# Substitutions in an antibody Fv against a DUF6673 domain-containing protein

The starting design was an antibody Fv modelled against a helical surface of a DUF6673 domain-containing protein from Lachnospiraceae. Every structure and every effect of a substitution described here came from computation, not measurement.

Target sequence, possibly one domain of the protein: MKVKLLGVTLNMNVEELANPDIAKKYEDGIARALIEIVDAGEETVGSEGIRKQCQAVIDTFEDMFGEEDTKKVLGERTNIFRCLDAFDEYVSLYSDVVTPAINERAEKYRRARLNER

Starting design: VH: DVQLQESGPSLVKPSQTLSLTCSVTGDSKFIPRWSWIRKFPGNRLEYMGYVTLTGKAYYNPSLKSRISITRDTSKNQYYLDLNSVTTEDTATYYCANLSYGYWGQGTLVTVSA VL: DIVLTQSPATLSVTPGNSVSLSCRASQSVENKLHWYQQKSHESPRLLIKYASTLESGIPSRFRGRGRGTRFRLSINSVETEDFGMYFCQQSEELPYTFGGGTKLEIK

Modelled complex:
């Protein structure tokens, strides 16, 4: 099952987020991006504040998914609403998508072992 | 560890706006949504809505346009406003994150003339 | 809205015996069904998420099962600290909904 953000299917499998190194990258990226978004928030009226918030999301996604997939999710032209919506979905990814997928796989394995008896 | 504490008035008159604050302490940077839930007399629980880290909100359609959920990033606080209350809005109000099981202690709000 | 129906409404048990609580959904919630305990004067406490995953710090005597529309919470060898209300909650679709609860009380 592949990761999906804003309805766009990405090249990363959901199971990859169960890898400790990738999970740490995910967590560190969120922590860094939140700081950058908050610091830029006082500039939401100015174009610089908008640019900084979008860039925080773009940098995080490029680090995790690469430039091509980031453009698919966020589009060719920067849009702060799309960037923030995508980031909200990204932060939710572990609790809403990864954990259910891990639990479903564990349940399937447990069921298969009971049938072998 | 994350801790949540609700605060606000315990008594509100009908037709007024009920306003509550959720104060969050601890490491909350991985918590995607902060929710409000209320428990009516008789043990019925209702999910009211959430606000995300970027300020986007969802509201239960049952509350229509009466509800507003917002946040103040600098204070790490989340707010519930419920307009035009009636005695049927009497309940214990909780702020929570359901994914991680974080709940405040709850605050009873009575709507009475 | 997805309606969650819990049964029985009240369950009386002698400590040491085992019990099972039921939650039925009006439509499939896959495995996105969660169980809470709430004692008098306390906030809800998450016991089990995603039907069968025991939360950290919850005793192993609690067990969840089910998928789709039918779910059960089992408590083996009930202890006096287990008495209180139990709620199921679904997170398949918004608005999230809760069951009406089962009161577990001493016989």
């Amino acid at each position: 099952m592949k990761v999906k953000l804003l309805g766009v299917t990405l090249n990363m499998n959901v199971e990859e987020l169960a890898n400790p190194d990738i999970a740490k990258k995910y967590e560190d990226g969120i922590a860094r991006a939140l700081i950058e978004i908050v610091d830029a928030g006082e500039e939401t009226v100015g174009s610089e504040g908008i640019r900084k918030q979008c860039q925080a999301v773009i940098d995080t996604f490029e680090d995790m998914f690469g430039e091509e997939d980031t453009k698919k999710v966020l589009g060719e032209r920067t849009n702060i609403f799309r960037c923030l919506d995508a980031f909200d979905e990204y932060v939710s990814l572990y609790s809403d998508v990864v954990t259910p997928a891990i639990n479903e796989r564990a349940e399937k394995y447990r069921r298969a072992r009971l049938n072998e008896r | 560890d994350v801790q949540l504490q609700e605060s606000g008035p315990s008594l509100v008159k009908p037709s007024q706006t009920l306003s509550l604050t959720c104060s969050v302490t601890g490491d909350s940077k991985f918590i995607p949504r902060w929710s409000w839930i209320r428990k009516f007399p008789g043990n019925r629980l209702e999910y009211m809505g959430y606000v995300t880290l970027t300020g986007k909100a969802y509201y239960n359609p049952s509350l229509k346009s009466r509800i507003s959920i917002t946040r103040d990033t600098s204070k790490n606080q989340y707010y519930l406003d419920l307009n035009s209350v009636t005695t049927e809005d009497t309940a214990t109000y909780y702020c929570a994150n359901l994914s991680y099981g974080y709940w405040g202690q709850g605050t009873l709000v009575t709507v009475s003339a | 809205d997805i309606v969650l129906t819990q049964s029985p409404a009240t369950l009386s048990v002698t400590p040491g015996n085992s019990v099972s609580l039921s939650c039925r959904a009006s439509q499939s919630v896959e495995n996105k069904l969660h169980w809470y305990q709430q004692k008098s004067h306390e906030s809800p406490r998450l016991l089990i998420k995603y039907a069968s995953t025991l939360e950290s710090g919850i005793p192993s005597r609690f067990r969840g099962r089910g998928r789709g529309t039918r779910f059960r919470l089992s408590i083996n060898s009930v202890e006096t600290e287990d008495f209180g209300m139990y709620f199921c909650q679904q997170s398949e679709e918004l608005p999230y909904t809760f069951g009406g609860g089962t009161k577990l009380e001493i016989k």

Binder residues are labelled VH or VL and numbered sequentially along each chain, not by an antibody scheme.

In CDR-H1, VH Lys29 lay against target Ala31, VH Phe30 against target Glu27 and Ile30, and VH Pro32 against target Val91 and Ser92. VH Arg33 hydrogen-bonded to target Ser92 and formed a salt bridge with Asp96. In CDR-H2, VH Thr52 and Thr54 hydrogen-bonded to target Asp88, VH Leu53 covered target Leu34 and Val91, and VH Lys56 paired with target Asp85. VL Tyr50, Thr53 and Arg67 met the target between Ser95 and Glu104.

## Step 1: VH Lys29 to Phe and VL Tyr50 to Trp

Changing VH Lys29 to Phe and VL Tyr50 to Trp was predicted to be harmless, with no clear gain. The phenylalanine reached beyond target Ala31 to Leu34 and Ile35. The tryptophan still rested on target Thr99, Pro100 and Asn103 but lacked the tyrosine's hydrogen bond to the Ser95 backbone, and VH Thr54 lost its backbone hydrogen bond to target Asp88. Added packing may have offset lost bonds. The starting design was kept.

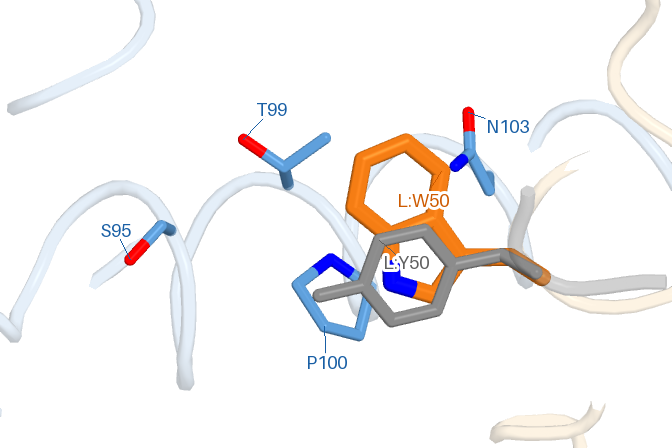
VL Tyr50 to Trp, with the old side chain gray, the new one orange, and target Ser95, Thr99, Pro100 and Asn103 blue. Here and below, any dashes link polar atoms that lie close in one sampled model; a bond that most other predictions lack is treated as absent in the text.

## Step 2: VH Thr54 to Lys and VH Lys56 to Tyr

Together, VH Thr54 to Lys and VH Lys56 to Tyr were computed to be strongly unfavorable. The variant could not be placed reliably, so its contacts were unknown. The substitutions removed a hydroxyl suited to target Asp88 and a charge paired with target Asp85, and either loss could have mattered.

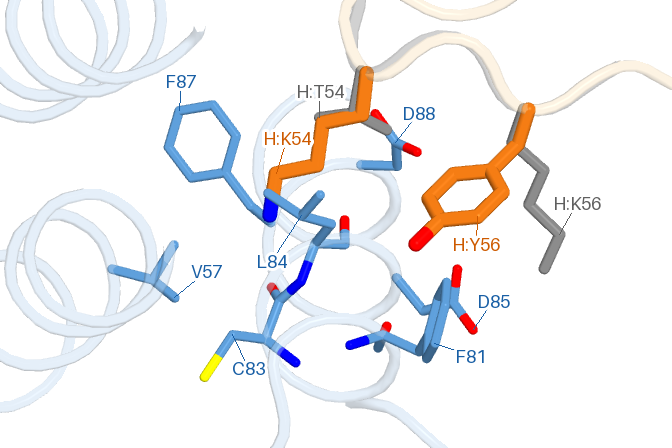
VH Thr54 to Lys and VH Lys56 to Tyr, overlaid on the earlier pose near target Leu84, Asp85 and Asp88.

## Step 3: VH Phe30 to His, VH Thr52 to Ile and VL Tyr50 to Trp

Combining VH Phe30 to His, VH Thr52 to Ile and VL Tyr50 to Trp was predicted to destabilize the complex greatly. No dependable pose emerged. Since the tryptophan had been tolerated in step 1, the VH changes were likelier causes: histidine is more polar than the ring that lay on target Ile30, and isoleucine has no hydroxyl to offer target Asp88.

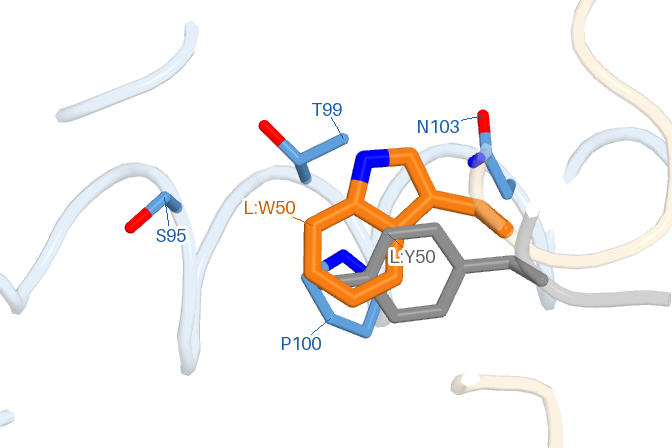
VL Tyr50 to Trp beside target Ser95, Thr99, Pro100 and Asn103.

## Step 4: VH Lys56 to Tyr

On its own, VH Lys56 to Tyr was predicted to be very harmful. Although the pose was uncertain, this substitution alone sufficed for a large loss like that in step 2. Neutral tyrosine cannot form a salt bridge with target Asp85, which suggests that the charge pair mattered.

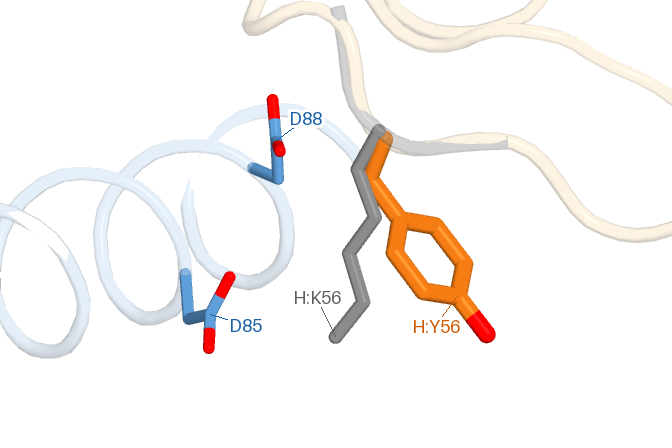
VH Lys56 to Tyr, superimposed on the earlier pose with target Asp85 and Asp88.

## Step 5: VH Ile31 to Arg, VL Tyr50 to Trp and VL Ser52 to Trp

The combination of VH Ile31 to Arg, VL Tyr50 to Trp and VL Ser52 to Trp was computed to be favorable. VL Ser52 had only grazed target Glu107, whereas VL Trp52 packed against target Asn103 and Glu107 and hydrogen-bonded to the Asn103 side chain and backbone. VL Trp50 kept the tyrosine's packing without its hydrogen bond. VH Arg31 brushed target Val91, where isoleucine had made no lasting contact, and VH Phe30 traded target Glu27 for Ala31.

An indole offers both a broad face and a hydrogen-bond donor, so VL Trp52 plausibly contributed, though it was not tested alone. All three substitutions were carried forward in the best design so far.

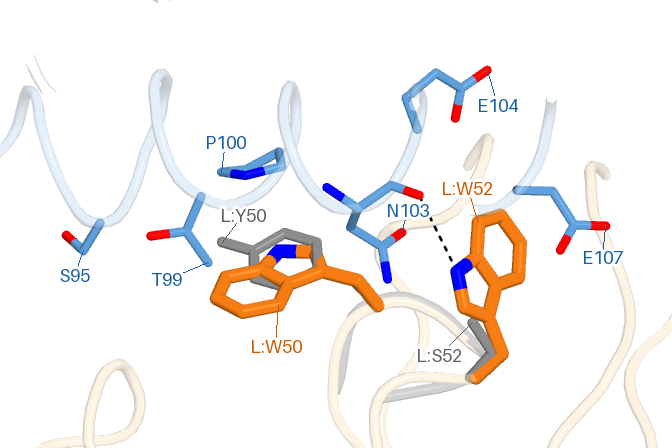
VL Tyr50 to Trp and VL Ser52 to Trp with target Pro100, Asn103 and Glu107.

## Step 6: VH Phe30 to Leu and VL Trp52 to Asp

A large destabilization was predicted for VH Phe30 to Leu with VL Trp52 to Asp. The new contacts could not be established. Leucine may have fitted target Ile30, Ala31 and Leu34 less well, while aspartate replaced the indole with a negative charge that target Glu107 could repel.

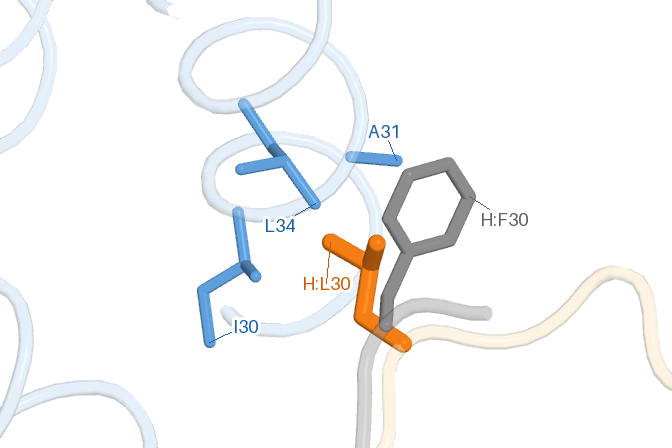
VH Phe30 to Leu next to target Ile30, Ala31 and Leu34.

## Step 7: VH Pro32 to Leu

VH Pro32 to Leu was computed to be highly unfavorable, and it gave no trustworthy pose. Proline had fitted against target Val91 and Ser92. Its ring also restricts the backbone, so leucine may have disturbed both the fit and the loop's shape.

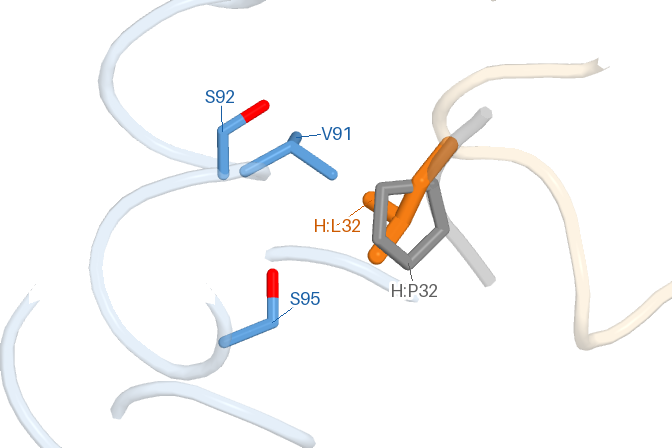
VH Pro32 to Leu with target Val91, Ser92 and Ser95.

## Step 8: VH Arg33 to Lys, VL Trp50 to Tyr and VL Trp52 to Ser

Making VH Arg33 to Lys alongside VL Trp50 to Tyr and VL Trp52 to Ser was predicted to do great harm. The binder's placement was unresolved. The VL reversions removed the tryptophans that lay on target Asn103, but they only restored starting residues. Lysine may therefore have added to the loss: it keeps arginine's charge but lacks the guanidinium group suited to engaging target Ser92 and Asp96 together.

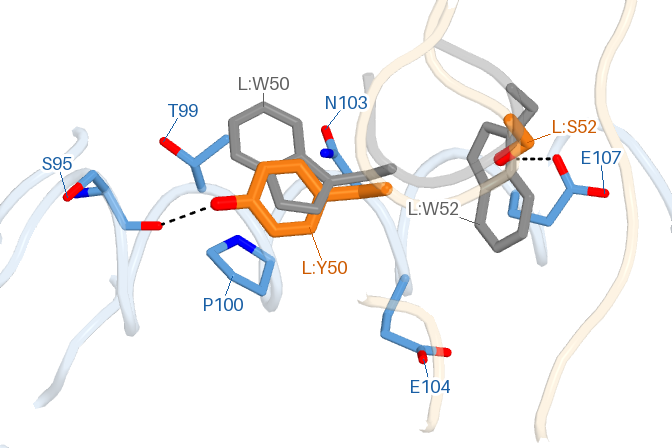
VL Trp50 to Tyr and VL Trp52 to Ser near target Pro100, Asn103 and Glu107.

## Step 9: VH Lys29 to Phe and VL Asn31 to Gln

VH Lys29 to Phe and VL Asn31 to Gln were jointly predicted to stabilize the complex. The contacts did not explain why. The phenylalanine, like the lysine, only skimmed target Leu34. The glutamine exchanged a hydrogen bond to target Asn103 for light contact with Pro100, Asn103 and Glu104, and VH Phe30 left target Ala31. Both substitutions joined the best design so far.

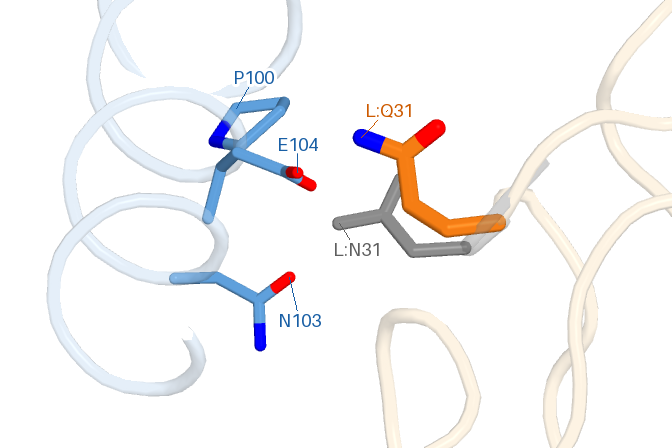
VL Asn31 to Gln beside target Pro100, Asn103 and Glu104.

## Step 10: VH Arg33 to Ser

Shortening VH Arg33 to Ser was computed to be very unfavorable. The hydrogen bond to target Ser92 and the salt bridge with Asp96 vanished, and serine found no stable partner. A new backbone hydrogen bond between VL Trp50 and target Asn103 did not compensate. The position appeared to need arginine's reach and charge.

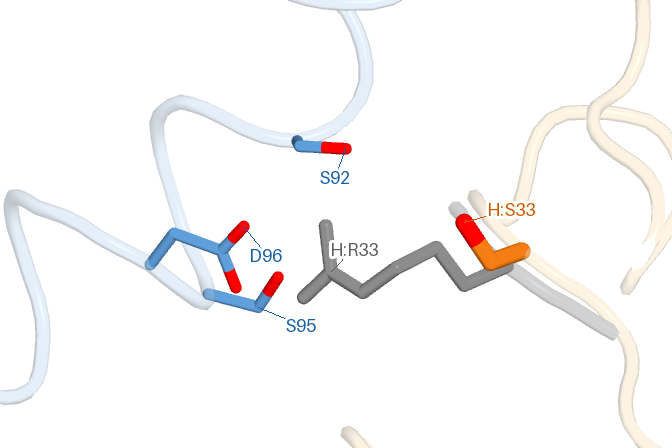
VH Arg33 to Ser with target Ser92, Ser95 and Asp96.

## Step 11: VH Phe30 to Ser and VH Lys56 to Gln

Pairing VH Phe30 to Ser with VH Lys56 to Gln was predicted to be severely harmful. Serine lost the packing on target Ile30 and scarcely reached Leu34. Glutamine lay against target Leu84 and hydrogen-bonded to Asp85, replacing the salt bridge.

The binder also shifted. VH Arg33 gained a salt bridge with target Asp88 but lost Ser92, VH Thr52 lost its bond to target Asp88, VH Leu53 left target Val91, and VH Thr54 met target Ile37. The ring, the charge or both may have held the original alignment.

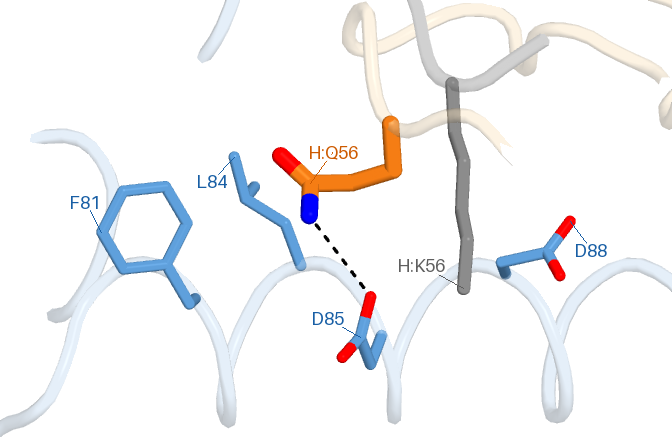
VH Lys56 to Gln among target Phe81, Leu84, Asp85 and Asp88.

## Step 12: VH Pro32 to Leu, VH Thr54 to Tyr and VL Trp52 to His

With VH Pro32 to Leu, VH Thr54 to Tyr and VL Trp52 to His, the complex was predicted to be greatly destabilized. No reliable arrangement was found. The leucine had already been damaging alone in step 7, so little could be inferred about a bulky tyrosine near target Asp88 or a smaller ring near target Asn103.

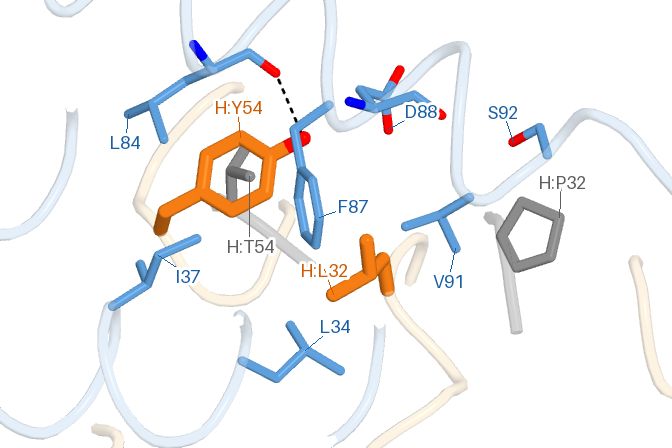
VH Thr54 to Tyr and VH Pro32 to Leu with target Leu84, Asp88, Val91 and Ser92.

## Step 13: VH Thr54 to Lys, VL Gln31 to Tyr and VL Trp52 to Asn

The computed effect of VH Thr54 to Lys, VL Gln31 to Tyr and VL Trp52 to Asn was strongly unfavorable. Without a credible pose, the cause stayed open. The glutamine had touched the target only lightly, but the threonine had bonded to target Asp88 and the tryptophan had covered target Asn103, Glu104 and Glu107, so losing either could have been costly.

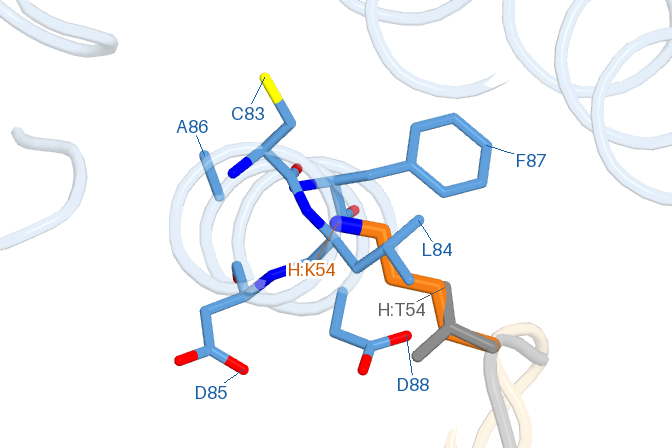
VH Thr54 to Lys, laid onto the earlier pose by target Leu84, Asp85 and Asp88.

## Step 14: VH Pro32 to Gly

VH Pro32 to Gly was predicted to be very harmful. Glycine made only glancing contact with target Val91 and Ser92, and neighboring VH Arg33 lost its bonds to target Ser92 and Asp96. Taken with the leucine result, this suggested that proline supplied both compact packing and a backbone shape that aimed the arginine.

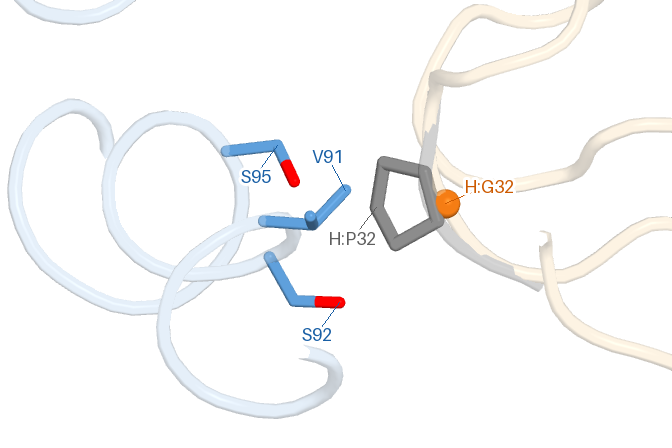
VH Pro32 to Gly beside target Val91, Ser92 and Ser95.

## Step 15: VH Phe30 to Leu and VH Thr54 to Arg

VH Phe30 to Leu with VH Thr54 to Arg was computed to be unfavorable. Leucine rested on target Ala31 instead of Ile30. Arginine kept the packing on target Leu84 and Asp88 but replaced threonine's hydrogen bonds with a salt bridge to Asp88. Meanwhile, VH Thr52 lost target Asp88 and VH Thr73 lost target Leu34. The new charge pair may have been a poor trade for the threonines' close bonding, though the leucine could also have contributed.

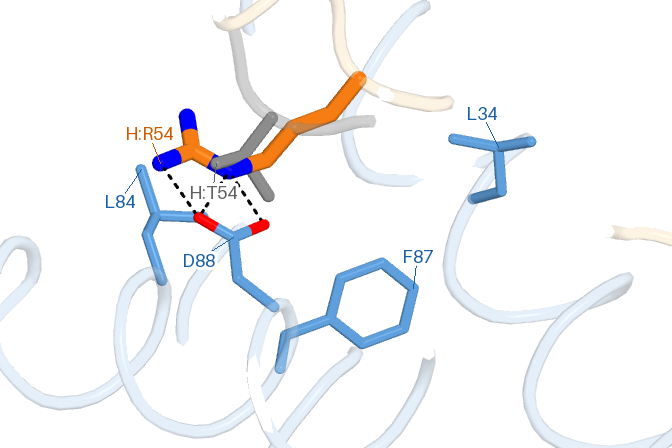
VH Thr54 to Arg with target Leu34, Leu84, Phe87 and Asp88.

## Step 16: VH Leu53 to Val

Trimming VH Leu53 to Val was predicted to be helpful. Valine retained target Leu34 and Val91 and added Phe87. Its shorter, branched side chain probably settled more neatly into this hydrophobic patch, and the substitution was kept.

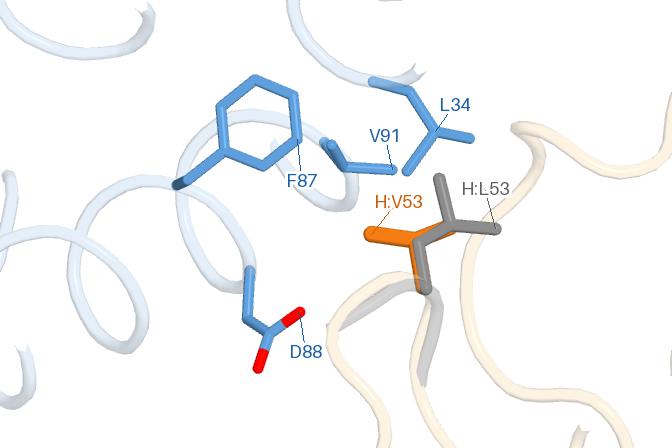
VH Leu53 to Val among target Leu34, Phe87, Asp88 and Val91.

## The final design

The best design overall came from step 16: VH: DVQLQESGPSLVKPSQTLSLTCSVTGDSFFRPRWSWIRKFPGNRLEYMGYVTVTGKAYYNPSLKSRISITRDTSKNQYYLDLNSVTTEDTATYYCANLSYGYWGQGTLVTVSA VL: DIVLTQSPATLSVTPGNSVSLSCRASQSVEQKLHWYQQKSHESPRLLIKWAWTLESGIPSRFRGRGRGTRFRLSINSVETEDFGMYFCQQSEELPYTFGGGTKLEIK

It carried VH Lys29 to Phe, Ile31 to Arg and Leu53 to Val, with VL Asn31 to Gln, Tyr50 to Trp and Ser52 to Trp. It was computed to be far more favorable than the start. In its confidently predicted interface, VH Arg31 formed a salt bridge with target Glu27, and VH Tyr100 of CDR-H3 lay against target Ser95.

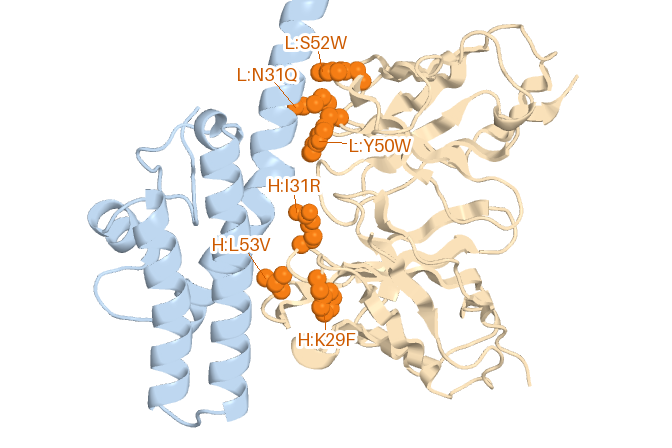
The final complex, with the target pale blue, the binder pale orange and side chains that differ from the start as orange spheres.

## What this target wants from a binder

The predictions favored specific partners for the target's aspartates: VH Lys56 for Asp85, the small hydroxyl-bearing VH Thr52 and Thr54 for Asp88, and VH Arg33 for Asp96. On the hydrophobic surface around target Val91, they favored rigid VH Pro32 and compact VH Val53. They also favored aromatic rings, with VH Phe30 on target Ile30 and VL Trp50 and Trp52 along target Pro100 to Glu107, although these rings and the threonines were only changed in combinations.

The predictions argued most directly against removing the positive charge at VH 33 or 56 and against replacing VH Pro32. More tentatively, they disfavored larger residues at VH 52 and 54 and smaller ones at VH 30 and VL 52.